Target, an ArsR/SmtB family metalloregulator transcription factor from Rhizobiaceae: MRDDPGSVFNEPALFLQALANGRRLHVLTLLNQAEWDVTSLAAAVGLSQSALSQHLAKLKAAGLVTIRREAQTIWYRCNSKAVNDILMLLALKFHVPADTSEAA

Starting antibody Fv, with heavy (H:) and light (L:) chains each numbered sequentially: VH: DVKLVESGGGLVKLGGSLKLSCAASGFHVYYYNMSWVRQTPEKRLELVAVIRYIRGKKYYPDTVKGRFTISRDNAQNTLYLQMSSLKSEDTALYYCARRLEGPKRYFDYWGQGTTLTVSS VL: DVVMTQTPLSLPVSLGDQASISCRSSQSVLDSNGNNFLHWYLQKPGQSPKLLIYKASNRQSGVPDRFSGSGSGTDFTLKISRVEAEDLGVYFCSQGLTDLPTFGGGTKLEIK

A model of the two together, with the target as the first chain:
Amino acid sequence: MRDDPGSVFNEPALFLQALANGRRLHVLTLLNQAEWDVTSLAAAVGLSQSALSQHLAKLKAAGLVTIRREAQTIWYRCNSKAVNDILMLLALKFHVPADTSEAA
Amino acid sequence: DVKLVESGGGLVKLGGSLKLSCAASGFHVYYYNMSWVRQTPEKRLELVAVIRYIRGKKYYPDTVKGRFTISRDNAQNTLYLQMSSLKSEDTALYYCARRLEGPKRYFDYWGQGTTLTVSS
Amino acid sequence: DVVMTQTPLSLPVSLGDQASISCRSSQSVLDSNGNNFLHWYLQKPGQSPKLLIYKASNRQSGVPDRFSGSGSGTDFTLKISRVEAEDLGVYFCSQGLTDLPTFGGGTKLEIK
Repeated sequence: MRDDPGSVFNEPALFLQALANGRRLHVLTLLNQAEWDVTSLAAAVGLSQSALSQHLAKLKAAGLVTIRREAQTIWYRCNSKAVNDILMLLALKFHVPADTSEAA
Repeated sequence: DVKLVESGGGLVKLGGSLKLSCAASGFHVYYYNMSWVRQTPEKRLELVAVIRYIRGKKYYPDTVKGRFTISRDNAQNTLYLQMSSLKSEDTALYYCARRLEGPKRYFDYWGQGTTLTVSS
Repeated sequence: DVVMTQTPLSLPVSLGDQASISCRSSQSVLDSNGNNFLHWYLQKPGQSPKLLIYKASNRQSGVPDRFSGSGSGTDFTLKISRVEAEDLGVYFCSQGLTDLPTFGGGTKLEIK
């Protein structure tokens, strides 16, 4: 019972489950680039701070984001190479159109 | 390891056209604000094109608007600059540069550049 | 367009001297949160530009503490407390506030 060959997939499955959300993928693309506070990140992804905080809690529980406290601000960051590699694969495989023209 | 490698520069006559390429590795151009920045013979830096991350909104200064087009090929992870109606003042070293989104908004990686020379 | 005016254009110094470079913007680069989106880049001979200072006063990782940035709004200064030979090159200020960043004209630091 404790030596289940299928158990080797538990950690990979939890990792994929943390990424399996369009909002969390957008959040991870930004956190891979820089530290963000909740207010700025919520505005950038178009979420309420409450909704963003729920997503960040899931990412933190999965070990994908770290925090740094500075005075009364919490800064979030994602330094995961695995996340970067998955995001690259997603862009290559899905062939999202290169441009969407929008007025300035 | 992040790398940006520009190519396609050369000698072009006034009024001519040329397309520059920038091959990216270590990240995907879809997720970053990507830019073309040129350096004149006088060493001045001028941003000539921007494509925003994800949705790809494009920005150009008035000096090149209507003549230059930035684009990307997500399947090849490559950025392009299509240039037309070239003028002598377009002679420059053209850099591909990656810009961070959010609270920092600086250019964190630059390629080595590719040279465009416009002759009469 | 935000015009960035940089002085001097050429700055000859002896090793060990202090160097000071001024950058002025035609419009404030201060955002609503009090952040100055003014960045400094160094281009060493034969290399592409590299970030030195971001948001007026923050040194990028690996930048020696002899480099310091200051200023707010429209007026900014980069100082090098003790110039070393490796500091040779062209220094650029840049505003990063808008979707079309602009650069100062550059300051060539030359060692006598």

All structures and binding effects described here come from computation, and none has been measured in a laboratory.

## Mutant 1: H:53, H:102 and H:103

This mutant has arginine in place of H:Tyr53 in CDR-H2, with threonine in place of H:Gly102 and leucine in place of H:Pro103 in CDR-H3. It is predicted to bind far worse than the starting design, which remains the reference.

In the reference, H:Tyr53 hydrogen-bonds to the target's His26 and lies against Leu30 (residues without a prefix are the target's). H:Pro103 rests on Trp36, which H:Gly102 only grazes. The mutant has no reliable pose, so its contacts are unknown. Losing the aromatic ring or loosening the loop's glycine-proline pair could each be responsible.

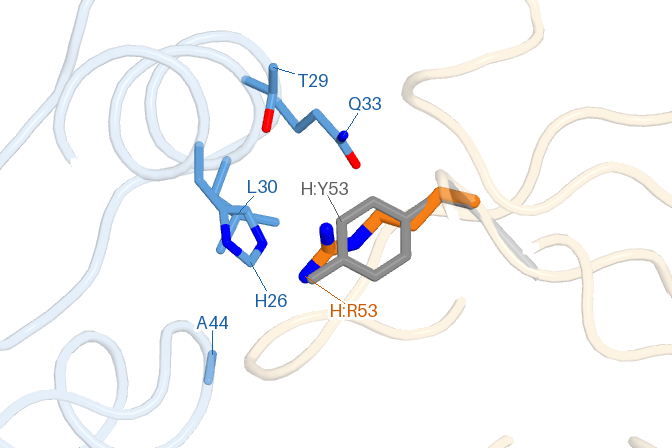
Arginine in place of H:Tyr53, overlaid on the reference pose near His26, Leu30 and Gln33, with the old side chain gray, the new one orange and target residues blue. Throughout, dashed lines are the polar contacts of just the one model drawn; only those that persist from model to model count as bonds in the text.

## Mutant 2: H:55 and H:103

With methionine in place of H:Arg55 in CDR-H2 and tyrosine in place of H:Pro103, predicted binding is much worse than the reference's.

H:Met55 keeps only part of the arginine's backbone hydrogen bonding to Thr100, in the target's C-terminal tail. H:Tyr103 leaves Trp36 to hydrogen-bond with Asp37 and Ser40 and pack against Ser40 and Trp75, while H:Lys104 picks up Ala34. These gains evidently fall short, perhaps because proline holds the loop in a useful shape.

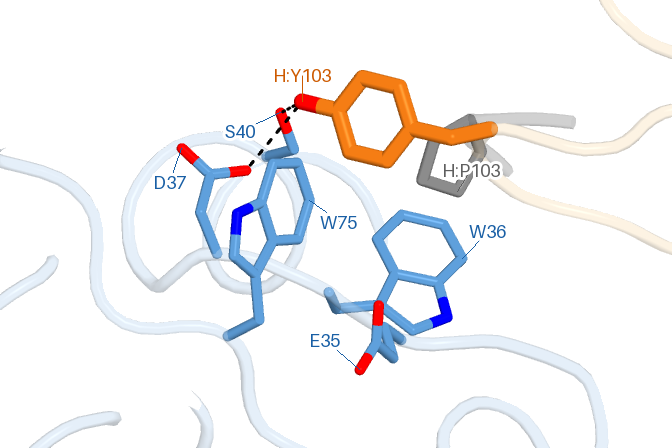
Tyrosine in place of H:Pro103, with Trp36, Asp37, Ser40 and Trp75.

## Mutant 3: H:30 and H:31

CDR-H1 takes phenylalanine in place of H:Tyr30 and isoleucine in place of H:Tyr31. The result is predicted to bind far worse, and the reference stands.

H:Tyr30 normally leans on Ala91. H:Tyr31 spans two helices, packing against Thr29, Leu87 and Ala91, with its side chain hydrogen-bonded to the Leu87 backbone and its own backbone to Gln33. The mutant cannot be placed with confidence. Isoleucine has neither tyrosine's reach nor its hydroxyl, which makes it the likelier cause.

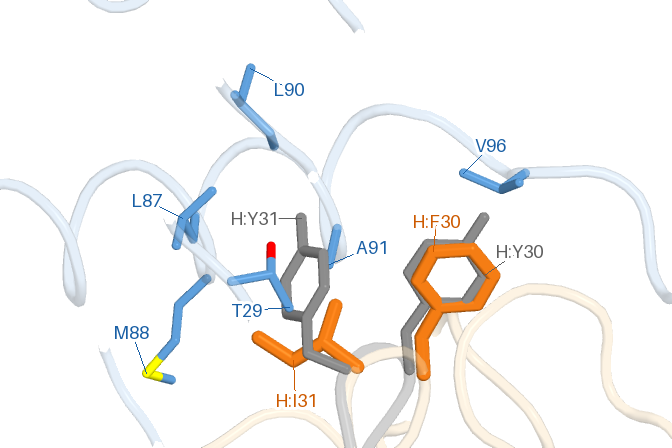
Isoleucine in place of H:Tyr31 and phenylalanine in place of H:Tyr30, with Thr29, Leu87 and Ala91.

## Mutant 4: H:27, H:53 and H:101

The replacements are leucine in place of H:Phe27 in CDR-H1, histidine in place of H:Tyr53 and tyrosine in place of H:Glu101 in CDR-H3. Together they are predicted to bind much worse than the reference.

The shorter H:His53 loses the bond to His26 and only brushes Leu30. Position H:27 goes from skimming Asn84 and Met88 to skimming Met88 alone, and the neighboring H:Gly26 loses its backbone hydrogen bond to Asn84. H:Tyr101 keeps the glutamate's Leu30 packing and backbone bond to Gln33 and adds Trp36, apparently too little to compensate.

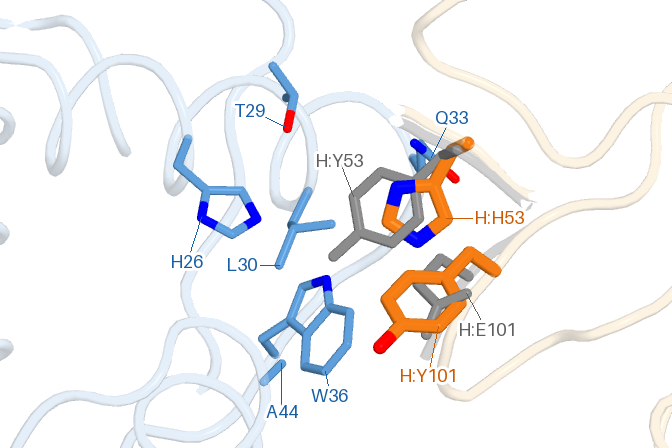
Tyrosine in place of H:Glu101 and histidine in place of H:Tyr53, with His26, Leu30, Gln33 and Trp36.

## Mutant 5: H:55 and H:106

A mutant with isoleucine in place of H:Arg55 and glycine in place of H:Tyr106 in CDR-H3 is predicted to bind far worse, leaving the reference unchanged.

The backbone bonds from H:55 to Thr100 disappear, possibly because a branched side chain alters the local backbone. Neither residue at H:106 has a lasting contact with the target, so any harm there would be indirect, perhaps through lost support for CDR-H3.

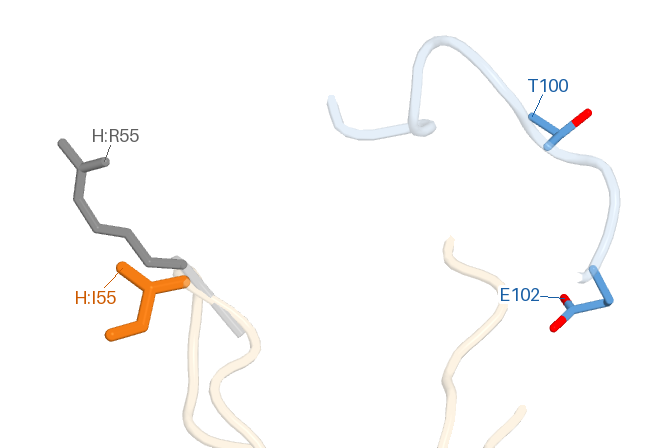
Isoleucine in place of H:Arg55, with the target's Thr100 and Glu102.

## Mutant 6: H:26, H:31 and H:53

Here serine in place of H:Gly26 in CDR-H1 joins valine in place of H:Tyr31 and arginine in place of H:Tyr53. Predicted binding is again far worse than the reference's.

No dependable pose emerges. Valine is too short to bridge Thr29 and Leu87 as tyrosine does, and arginine offers Leu30 no aromatic ring. The effect of serine on the Asn84 bond is unknown.

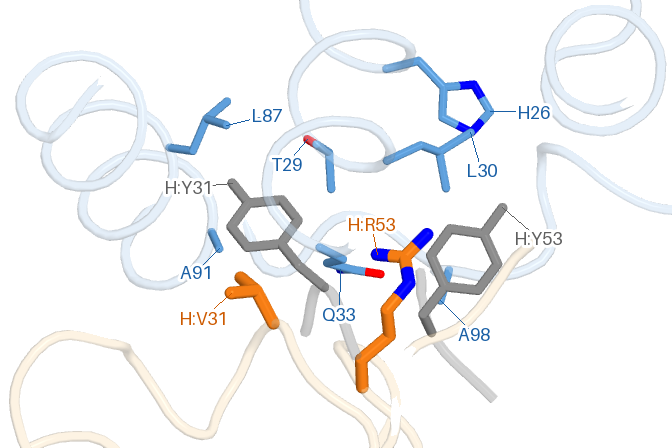
Valine in place of H:Tyr31 and arginine in place of H:Tyr53, with His26, Thr29, Leu30 and Leu87.

## Mutant 7: H:30, H:57 and H:102

Phenylalanine in place of H:Tyr30, proline in place of H:Lys57 in CDR-H2 and aspartate in place of H:Gly102 give a design predicted to bind much worse. The reference stays.

H:Phe30 still rests on Ala91, and H:Pro57 gives up only faint contact with the target's Thr100 and Glu102. H:Asp102 now presses on Trp36 and H:Tyr53 gains packing on His26, but the backbone bonds from H:Gly26 to Asn84 and H:Glu101 to Gln33 are lost. A side chain at H:102 may push the loop out of position.

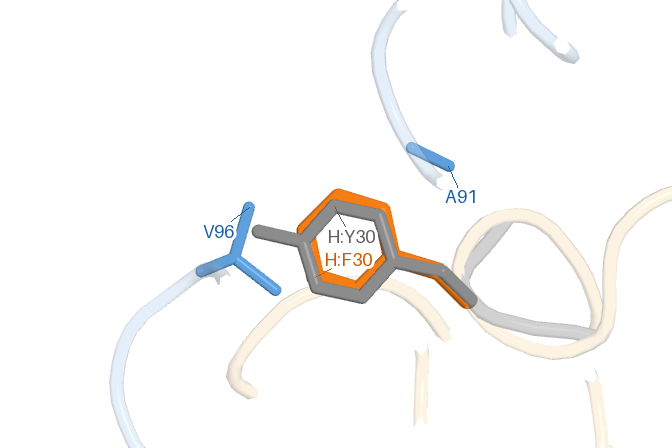
Phenylalanine in place of H:Tyr30, with Ala91 and Val96.

## Mutant 8: H:27 and H:102

This mutant pairs leucine in place of H:Phe27 with methionine in place of H:Gly102. It is predicted to bind far worse than the reference.

H:Leu27 again retains only a faint touch on Met88. Methionine packs against Trp36, and the same backbone bonds to Asn84 and Gln33 disappear. Polar, charged and hydrophobic residues at H:102 have all accompanied large losses, suggesting that glycine's small size or flexibility matters, although none is tested alone.

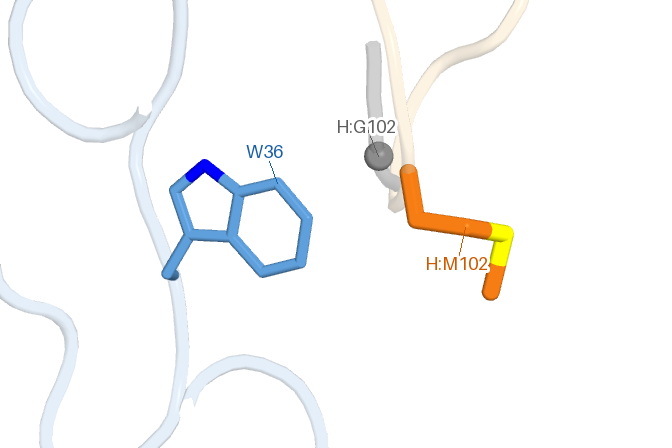
Methionine in place of H:Gly102, with Trp36.

## Mutant 9: H:57 and H:58

CDR-H2 receives tyrosine in place of H:Lys57 and histidine in place of H:Lys58. The mutant is predicted to bind about as well as the reference and is not carried forward.

H:Lys58 gives up its packing and salt bridge with the target's Asp99, and both new residues merely brush the tail, from Ser101 onward. That salt bridge seems to contribute little, as might be expected near a mobile chain end.

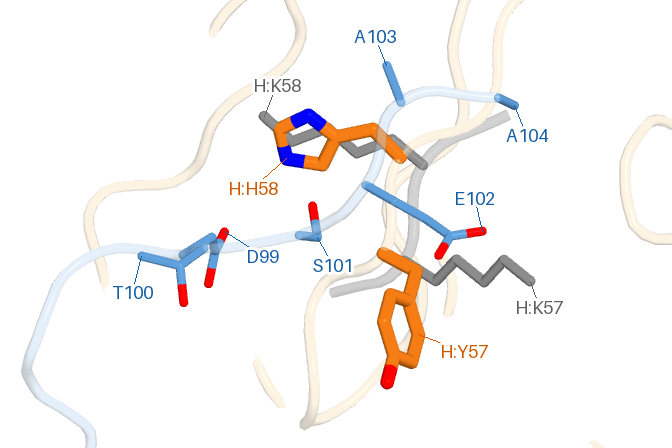
Histidine in place of H:Lys58 and tyrosine in place of H:Lys57, with target residues Asp99 to Ala104.

## Mutant 10: H:26, H:27 and H:53

With alanine in place of H:Gly26, leucine in place of H:Phe27 and phenylalanine in place of H:Tyr53, the design is predicted to bind far worse. The reference is kept.

Its pose is too uncertain to read. Phenylalanine preserves the ring that meets Leu30 but lacks a hydroxyl for His26. The other replacements could equally disturb CDR-H1 beside Asn84.

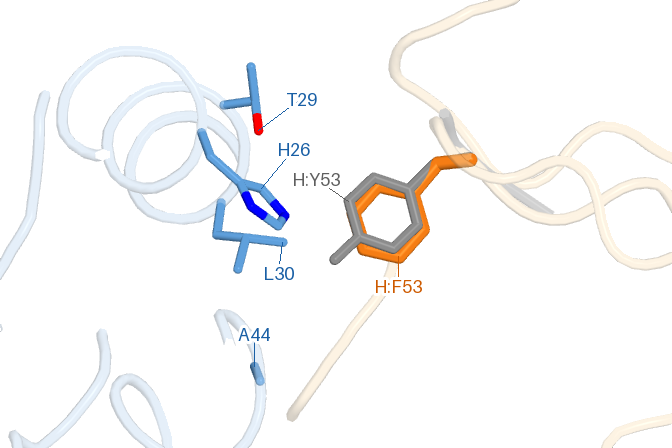
Phenylalanine in place of H:Tyr53, with His26, Thr29 and Leu30.

## Mutant 11: H:26, H:53 and H:58

This mutant carries serine in place of H:Gly26, tryptophan in place of H:Tyr53 and arginine in place of H:Lys58. Its predicted binding is much worse than the reference's.

H:Ser26 preserves the backbone bond to Asn84, and H:Arg58 moves the salt bridge from Asp99 to the target's Glu102. H:Trp53 packs on Thr29 and Leu30 but makes no bond to His26. That loss is the most plausible cause, since aromatic bulk alone does not appear to substitute for tyrosine.

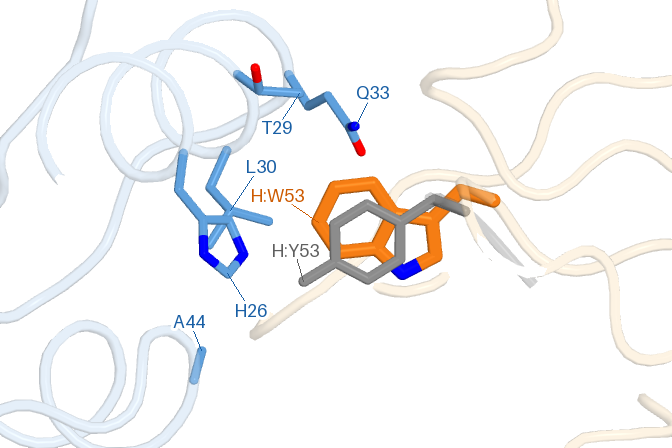
Tryptophan in place of H:Tyr53, with His26, Thr29 and Leu30.

## Mutant 12: H:30, H:57 and L:33

Phenylalanine in place of H:Tyr30 and threonine in place of H:Lys57 come with arginine in place of L:Asn33 in CDR-L1. The mutant is predicted to bind better and becomes the reference, with all three replacements.

Where the asparagine has no stable contact, the long, positive L:Arg33 forms a salt bridge with Asp37 and a hydrogen bond with Ser40. The ring at H:30 shifts from Ala91 to His95, and H:Thr57 lets go of the tail. The arginine is the likeliest source of the gain, though it is not isolated. H:Phe30 is evidently tolerated, which points to the accompanying replacements in mutants 3 and 7.

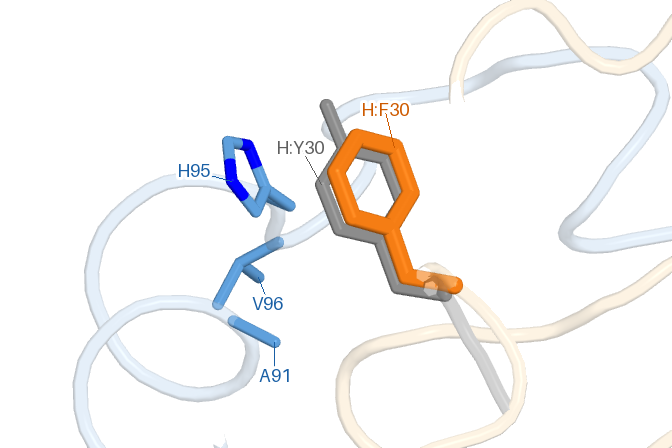
Phenylalanine in place of H:Tyr30, with Ala91, His95 and Val96.

## Mutant 13: H:54 and L:99

Leucine in place of H:Ile54 in CDR-H2 and tyrosine in place of L:Asp99 in CDR-L3 leave predicted binding essentially unchanged. The reference remains mutant 12.

H:Leu54 packs against His26, which isoleucine only grazes, and H:Phe30 regains Ala91. Meanwhile H:Gly26 loses its bond to Asn84 and the framework's H:Ala75 leaves Val96. Position L:99 has no persistent contact either way. The changes may cancel, and losing the Asn84 bond need not be costly in itself.

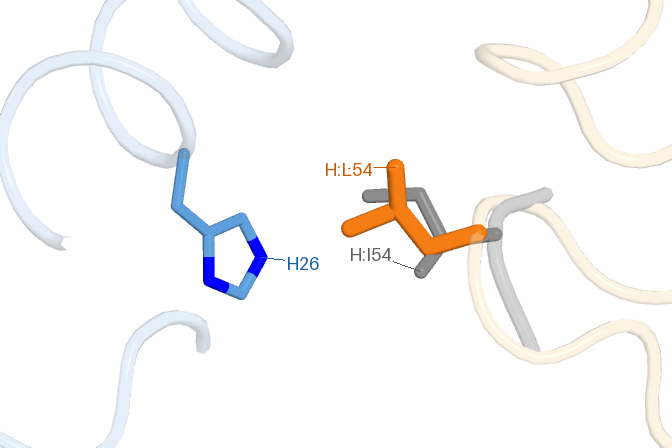
Leucine in place of H:Ile54, with His26.

## Mutant 14: H:104 and L:99

The mutant with glutamine in place of H:Lys104 in CDR-H3 and tyrosine in place of L:Asp99 is predicted to bind better. It is the new reference and both replacements carry forward.

Unlike the lysine, which has no settled contact, H:Gln104 hydrogen-bonds through its amide to the Glu35 backbone. H:Pro103 gains Trp75, while H:His28 loses Leu92. L:Tyr99 still stays off the target and also appears in the neutral mutant 13, so glutamine is the more probable contributor.

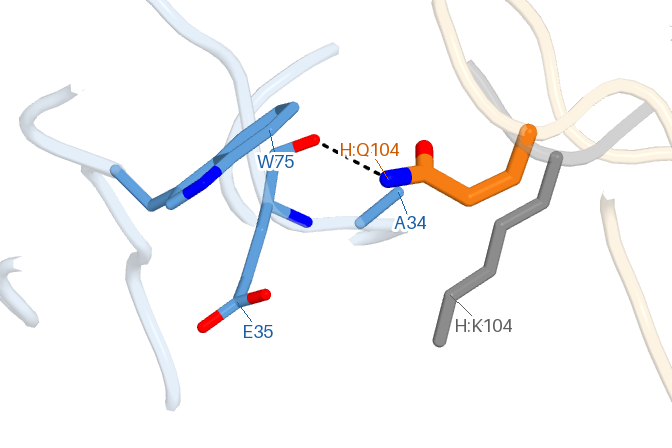
Glutamine in place of H:Lys104, with Ala34, Glu35 and Trp75.

## Mutant 15: H:99, L:96 and L:97

Leucine in place of H:Arg99 in CDR-H3 accompanies serine in place of L:Gly96 and tyrosine in place of L:Leu97 in CDR-L3. Predicted binding is better, and this mutant becomes the reference.

None of the new residues holds a contact with the target, and of the old ones only H:Arg99 even brushes it, at Gln33. Elsewhere, H:His28 regains Leu92, H:Pro103 adds Ser40, and H:Gln104 packs on Ala34 but loses its bond to Glu35. H:Leu100 leaves Gln33. These contacts do not clearly explain the gain, which may come from a resettling of the loops.

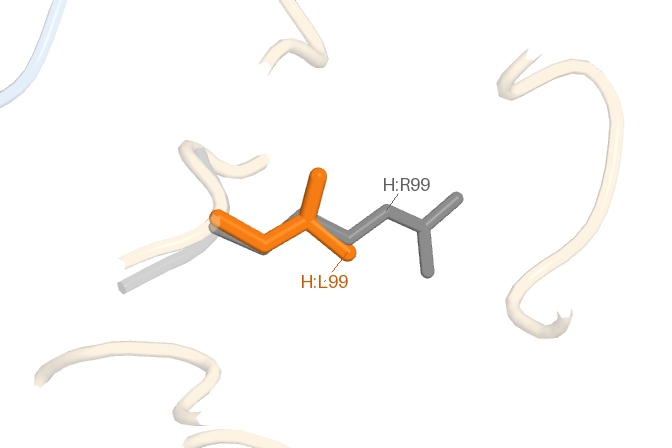
Leucine in place of H:Arg99, with no target residue near enough to show.

## What the target wants from a binder

The best design is mutant 15, which combines the replacements of mutants 12, 14 and 15. It has a confidently modelled interface and is predicted to bind far better than the starting design.

Its sequence: VH: DVKLVESGGGLVKLGGSLKLSCAASGFHVFYYNMSWVRQTPEKRLELVAVIRYIRGTKYYPDTVKGRFTISRDNAQNTLYLQMSSLKSEDTALYYCARLLEGPQRYFDYWGQGTTLTVSS VL: DVVMTQTPLSLPVSLGDQASISCRSSQSVLDSRGNNFLHWYLQKPGQSPKLLIYKASNRQSGVPDRFSGSGSGTDFTLKISRVEAEDLGVYFCSQSYTYLPTFGGGTKLEIK

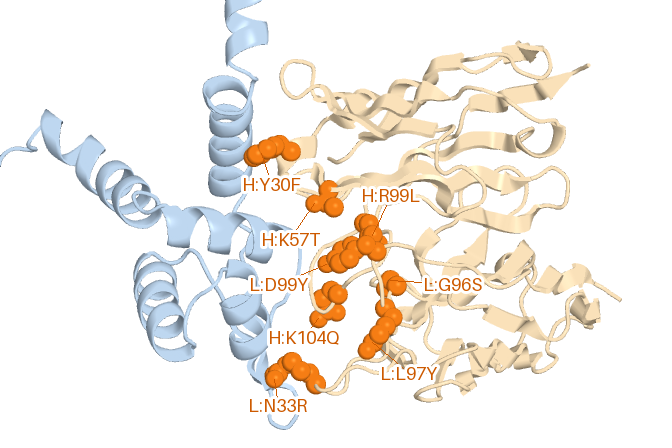
The final complex, with the target pale blue, the binder pale orange and side chains that differ from the start as orange spheres.

The predictions favor tyrosine at H:31 and H:53, where a ring covers helical surface and a hydroxyl finds a partner. H:Tyr31 lies on Thr29, Leu87 and Ala91 and bonds to the latter helix's backbone, while H:Tyr53 covers Leu30 and bonds to His26. Nearby, H:His28 packs on Met88, Ala91 and Leu92, H:Phe30 on His95 and H:Tyr32 on Gln33. The backbones of H:Tyr31 and H:Glu101 bond to Gln33, and that of H:Gly26 to Asn84. Framework residues H:Asn74 and H:Ala75 meet His95 and Val96.

Around Trp36, the predictions favor a compact H:Gly102 and H:Pro103, a neutral polar H:Gln104 beside Ala34 and Glu35, and a long positive side chain at L:33 reaching Asp37, Thr39 and Ser40.

They disfavor replacing either key tyrosine, adding a side chain at H:102, or exchanging H:Pro103, H:Phe27 or H:Arg55, although each is tested only alongside other replacements. Salt bridges to the target's tail appear dispensable, and extra packing does not seem to pay when it displaces the hydrogen bonds at the center of the interface.